Student: The target is a LysR family transcriptional regulator from Pseudomonas sp. v388: MSTVSVGGSESRQMPTFLKRVDLAKLIVFMTVFRERNVSTAALRLGVTQPAVSNCLRDLRHDFADDLFLRMQGMMKPTPKAEAIAAALLPGLEILSHAVMSFASPMWCQTLEIPCMERHGVR

The starting binder is this nanobody: QVQLVESGGGLVQAGGSLRLSCAASGSTSSIDFMGWYRQAPGKQRELVAVITSGGAGVYADSVEGRSTISSDNAKNTVYLQLSSLKPEDTAVYYCNAKRFSDEGLFATEDYWGQGTQVTVSS

How does it sit, with residues numbered sequentially along each chain?

Tutor: Every structure and binding outcome here is computed rather than measured. The nanobody lies against a mostly helical surface, with CDR1 and CDR2 around the target's Glu82 to Leu89. In CDR3, Phe100 and Phe106 cover a patch including target Ile27, Met30 and Leu92, while Asp102 pairs with target Arg34 and Arg44. This design begins as the current lead.

Student: What does G55A+F100L+S101L do?

Tutor: Gly55 has no steady contact, Phe100 rests against target Met30, Phe33 and Arg34, and Ser101 makes a backbone hydrogen bond to that arginine. Predicted affinity decreases. The mutant cannot be placed reliably, so lost aromatic packing is only a possible cause.

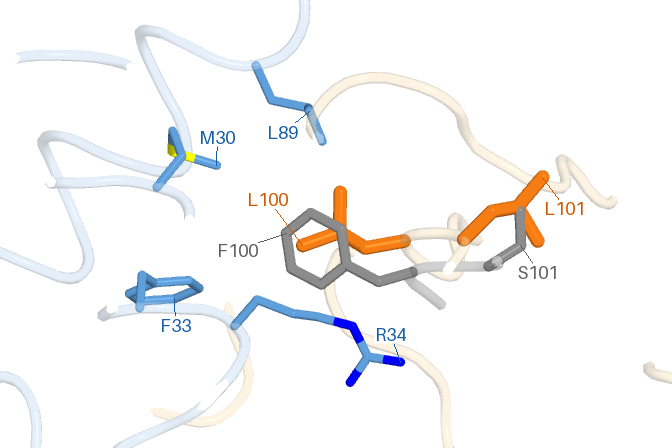
F100L+S101L near target Met30, Phe33 and Arg34, with old side chains gray, new ones orange and target residues blue. Only one of the repeated predictions is pictured each time, with dashes for its possible hydrogen bonds; the discussion ignores those that don't recur across predictions.

Student: And T52K+F106H?

Tutor: Thr52 hydrogen-bonds to target Glu82 and touches Ala86; Phe106 lies against target Ile27, Met30 and Leu92. Predicted affinity decreases sharply, and no trustworthy pose emerges. Lysine may be too long for threonine's place, and histidine too polar for the hydrophobic patch.

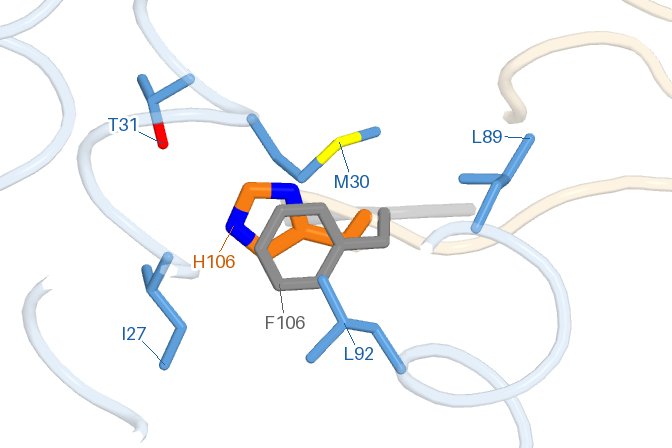
F106H beside target Ile27, Met30 and Leu92.

Student: How about S53K+D102E?

Tutor: Ser53 has no regular partner, while Asp102 forms salt bridges with target Arg34 and Arg44. Predicted affinity is essentially unchanged, so the current lead stays. Glu102 keeps both bridges, suggesting that either acid serves. Lys53 only grazes target Glu82, and binder Leu105 loses contact with target Leu45.

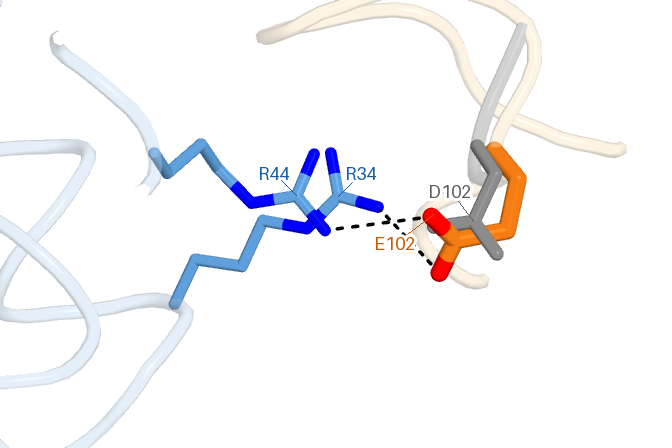
D102E with target Arg34 and Arg44.

Student: What happens with V58I+F106R+T108V?

Tutor: Val58 touches target Ala83, Ala86 and Ala87, and Phe106 covers the hydrophobic patch. Thr108 meets target Leu89 and hydrogen-bonds to Glu93. This mutant's predicted affinity decreases, and its placement is uncertain. Putting arginine's charge among nonpolar side chains is one plausible cost.

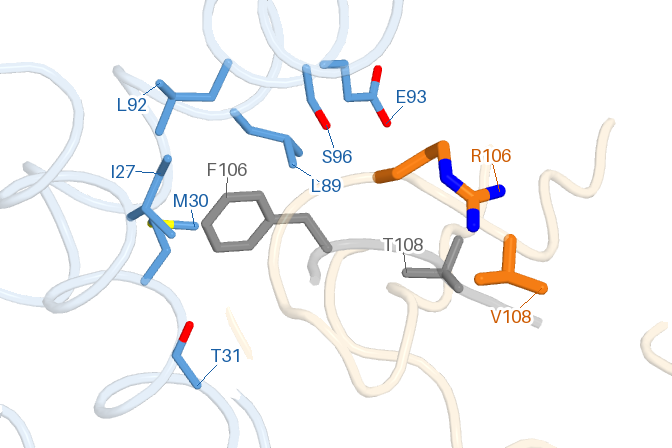
F106R+T108V among target Ile27, Met30, Leu89, Leu92 and Glu93.

Student: And F33L+A56G+S101Y?

Tutor: The binder's Phe33 lies on target Ala85, Ala86 and Leu89, Ala56 touches target Glu82 and Ala83, and Ser101 has its backbone bond to target Arg34. Predicted affinity decreases. Shrinking the first two side chains might cost packing, but there is no dependable pose to check.

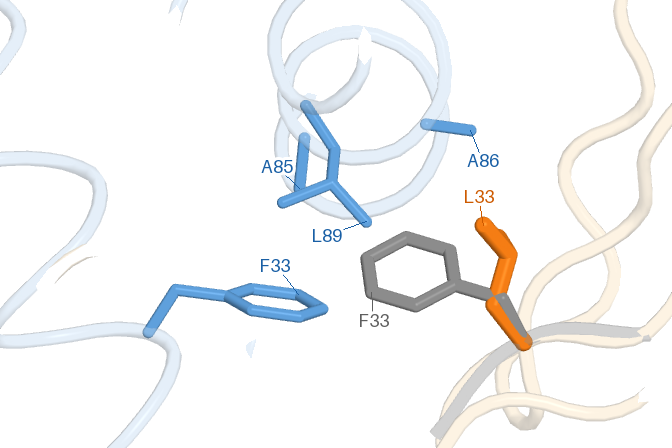
F33L, laid onto the earlier design's pose, near target Ala85, Ala86 and Leu89.

Student: What of T52K+F100Y?

Tutor: Thr52 bonds to target Glu82, and Phe100 contacts target Met30, Phe33 and Arg34. There is a large decrease in predicted affinity, with the binding position unresolved. Both mutants carrying Lys52 fare very poorly, which casts suspicion on it, though neither isolates it.

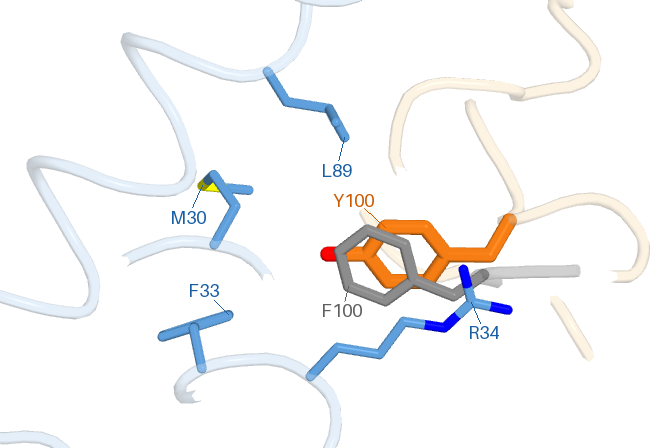
F100Y beside target Met30, Phe33 and Arg34.

Student: How does K98V+S101E fare?

Tutor: Lys98 just brushes target Leu89 and Glu93, and Ser101 bonds through the backbone to target Arg34. Predicted affinity decreases, and the mutant finds no convincing position. Removing a positive charge near target Glu93 may contribute.

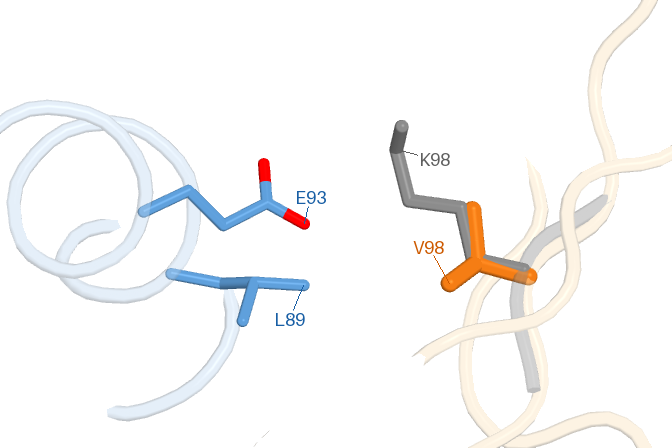
K98V, laid onto the earlier design's pose, near target Leu89 and Glu93.

Student: And T108L+D110S?

Tutor: Thr108 touches target Leu89 and bonds to Glu93, while the binder's Asp110 holds a like charge close to that glutamate. Predicted affinity increases, and this mutant becomes the current lead. Leu108 lies against target Leu89 and Glu93, Ser110 makes no steady contact, and binder Phe33 leaves target Ala86. Relief of charge repulsion, added nonpolar surface or both probably outweigh the lost hydrogen bond.

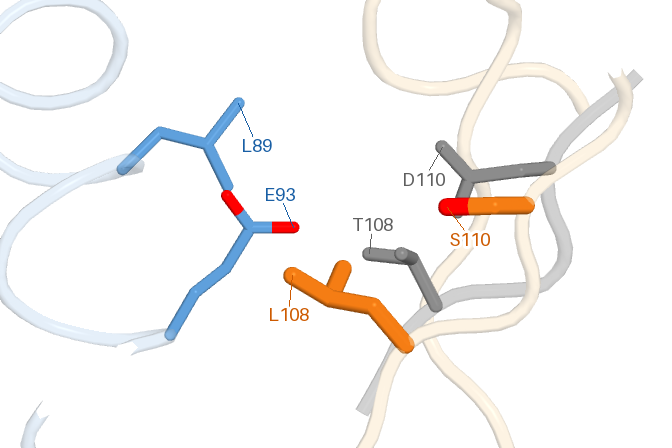
T108L+D110S with target Leu89 and Glu93.

Student: On that background, what does G54M+K98F+F106Q do?

Tutor: Gly54 skims target Glu82. Lys98 now touches target Leu89 and forms a salt bridge with Glu93. Phe106 contacts target Ile27, Leu92 and Ser96, with a backbone bond to the serine. Predicted affinity decreases greatly. The pose is unreliable, but the changes remove a bridging charge and a hydrophobic ring, and either could matter.

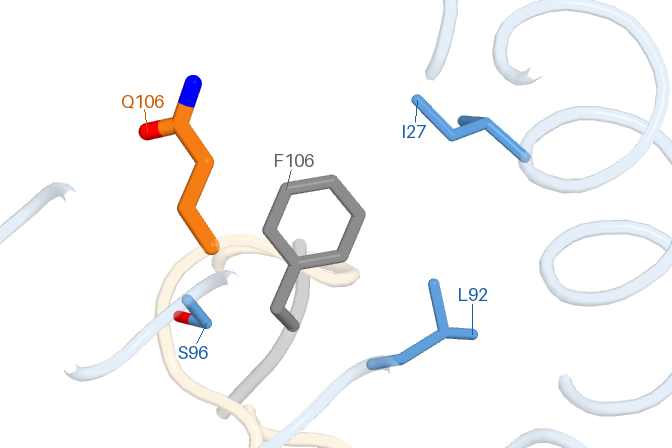
F106Q near target Ile27, Leu92 and Ser96.

Student: What about K98Y+A107D?

Tutor: Lys98 has that bridge to target Glu93, and Ala107 scarcely reaches target Ser96. Here predicted affinity decreases. Tyr98 still touches target Leu89 and hydrogen-bonds to Glu93, and the binder's Asp107 stays marginal. Binder Phe33 and Leu105 gain contacts with target Ala86 and Ile27, respectively. A neutral hydrogen bond may be a poor substitute for the charge pair.

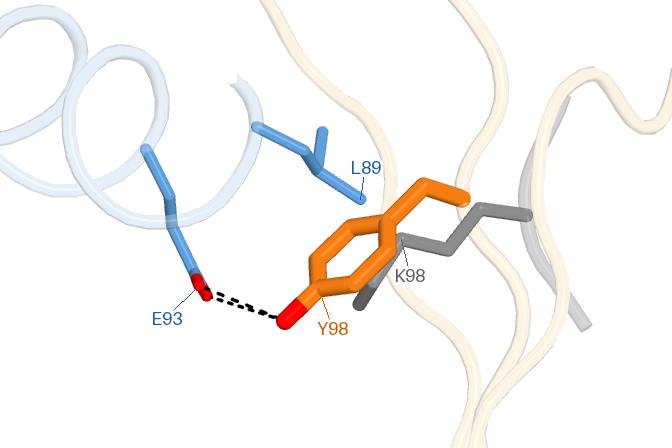
K98Y beside target Leu89 and Glu93.

Student: And T52R+F100V+L108F?

Tutor: Thr52 engages target Glu82 and Ala86, Phe100 meets target Met30 and Arg34, and Leu108 covers target Leu89 and Glu93. Predicted affinity decreases steeply, with no credible pose. Again a long, positive residue at binder position 52 accompanies a large loss, perhaps through crowding, though the other changes could share the blame.

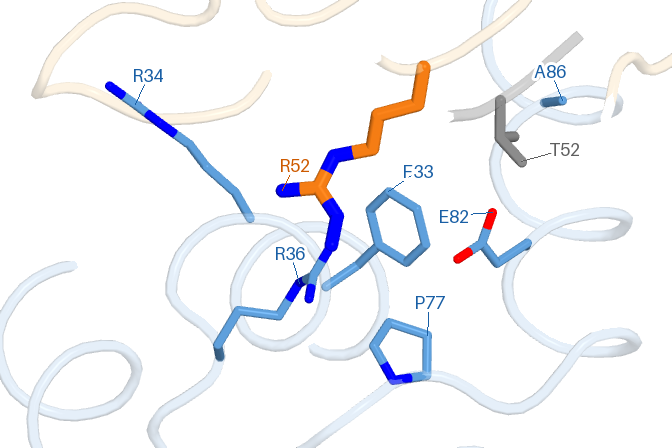
T52R amid target Phe33, Arg34, Arg36, Glu82 and Ala86.

Student: What comes of D102Q+L105Y?

Tutor: In the current lead, Asp102 bridges to target Arg34 and Leu105 touches target Leu45. The result is a decrease in predicted affinity. Tyr105 rests on target Arg44 and Leu45 and hydrogen-bonds to their backbone, but Gln102 hardly contacts either target arginine. Since glutamate is tolerated here, the missing negative charge is the likely cost.

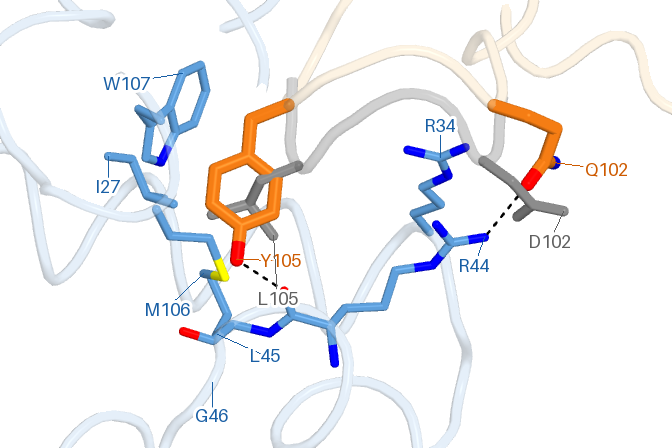
D102Q+L105Y with target Arg34, Arg44 and Leu45.

Student: How about V58F+F100W+E103D?

Tutor: Val58 sits on target Ala86 and Ala87, Phe100 on target Met30 and Arg34, and Glu103 has no steady partner. Predicted affinity increases greatly, making this the current lead. Phe58 keeps both alanines and reaches target Pro90, which the binder's framework Leu47 now touches too. Trp100 keeps the same partners, Asp103 stays free, and Thr52 loses packing against target Glu82 but retains its hydrogen bond. The larger aromatic side chains probably cover the surface more fully, though no single change can take the credit.

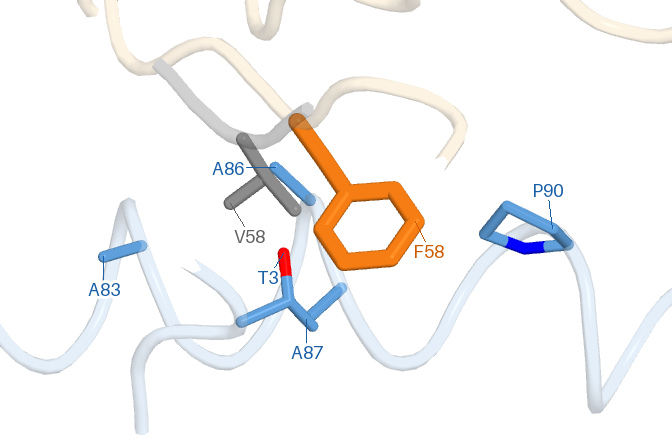
V58F beside target Ala86, Ala87 and Pro90.

Student: From there, what does T52S+A56F+A107D do?

Tutor: Thr52 now touches the target's Phe33 and Ala86 and bonds to its Glu82. Ala56 contacts that glutamate, and Ala107 has no steady partner. Predicted affinity decreases, and the pose shifts. Ser52 holds only target Glu82, while Phe56 spreads over target Pro79, Glu82 and Ala83. Contacts appear elsewhere, including a backbone bond from binder Gly54 to target Glu82, but Phe58 leaves target Pro90. The gains may not repay the lost packing.

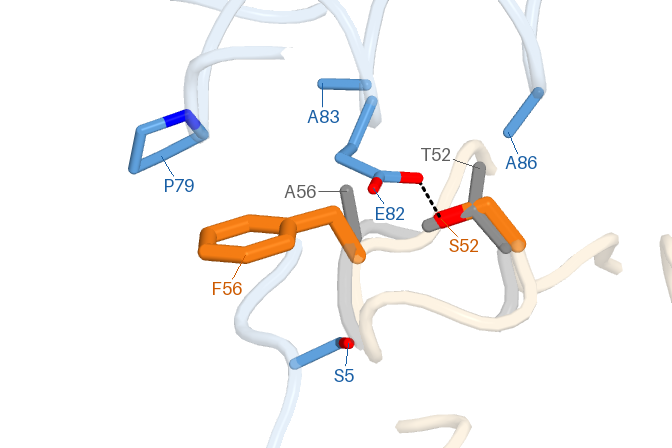
T52S+A56F near target Pro79, Glu82 and Ala83, with the old binder laid onto the new pose.

Student: And T52S+A56F alone?

Tutor: Thr52 and Ala56 start from those same contacts around target Glu82. Predicted affinity again decreases, so the loss does not require A107D. Phe56 reaches the same partners and Leu108 regains target Leu89. Ser52 keeps the hydrogen bond but loses target Phe33 and Ala86. Threonine's methyl group may matter, or the new ring may fit awkwardly.

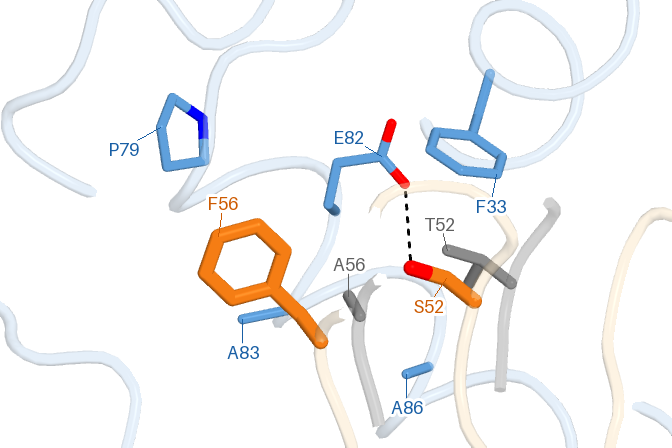
T52S+A56F among target Phe33, Pro79, Glu82, Ala83 and Ala86.

Student: What happens with D32E+F33G+A56F?

Tutor: Asp32 has no regular contact, binder Phe33 lies against the target's own Phe33 and Leu89, and Ala56 touches target Glu82. Predicted affinity decreases sharply. Glu32 meets target Leu89, which Gly33 only brushes, and Phe56 again covers target Pro79, Glu82 and Ala83. The binder shifts, gaining some contacts but separating Thr52 from target Phe33, Phe58 from target Pro90, and Asp102 from target Arg44. Removing the CDR1 ring plausibly takes away a support for the whole arrangement.

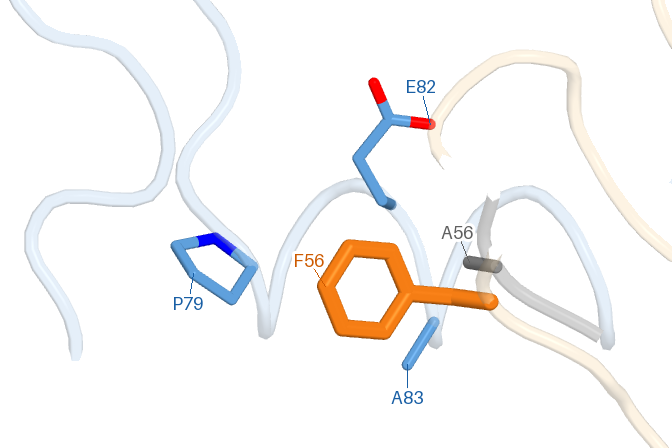
A56F beside target Pro79, Glu82 and Ala83.

Student: Which design comes out best?

Tutor: The one carrying V58F+F100W+E103D+T108L+D110S. Its predicted affinity is far above the start's, although the modelled interface is only moderately confident. Its sequence is: QVQLVESGGGLVQAGGSLRLSCAASGSTSSIDFMGWYRQAPGKQRELVAVITSGGAGFYADSVEGRSTISSDNAKNTVYLQLSSLKPEDTAVYYCNAKRWSDDGLFALESYWGQGTQVTVSS

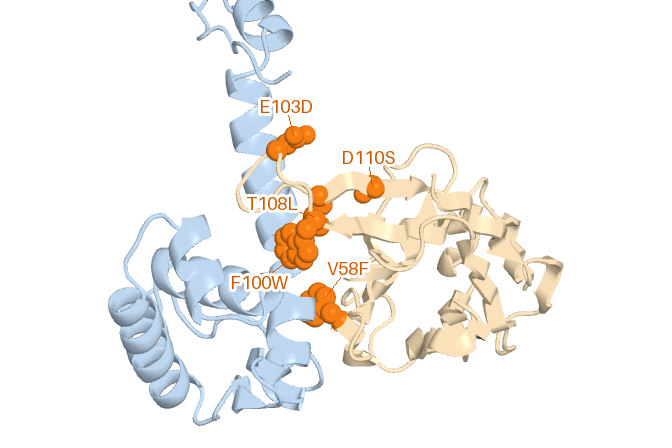
The whole final complex, with the target pale blue, the binder pale orange and side chains that differ from the start as orange spheres.

Student: So what does this target want from a binder?

Tutor: The predictions favor broad hydrophobic coverage of its helices: binder Phe33 against target Phe33 and Leu89, Phe58 reaching target Pro90, Trp100 over target Met30 and Arg34, and Phe106 on target Ile27, Met30 and Leu92. They also favor matched charges. That means an acid at binder position 102 for target Arg34 and Arg44, and Lys98 for target Glu93, with the binder's Leu108 and a neutral residue at 110 nearby. Beside target Glu82, they prefer the binder's compact Thr52 and Ala56.

They disfavor binders with lysine or arginine at 52, polar replacements at 106, a smaller residue at 33, or uncharged residues at 98 and 102. Every mutant replacing Ser101 also loses ground, for reasons the contacts leave unclear. Because the changes come in groups, each of these preferences is an inference.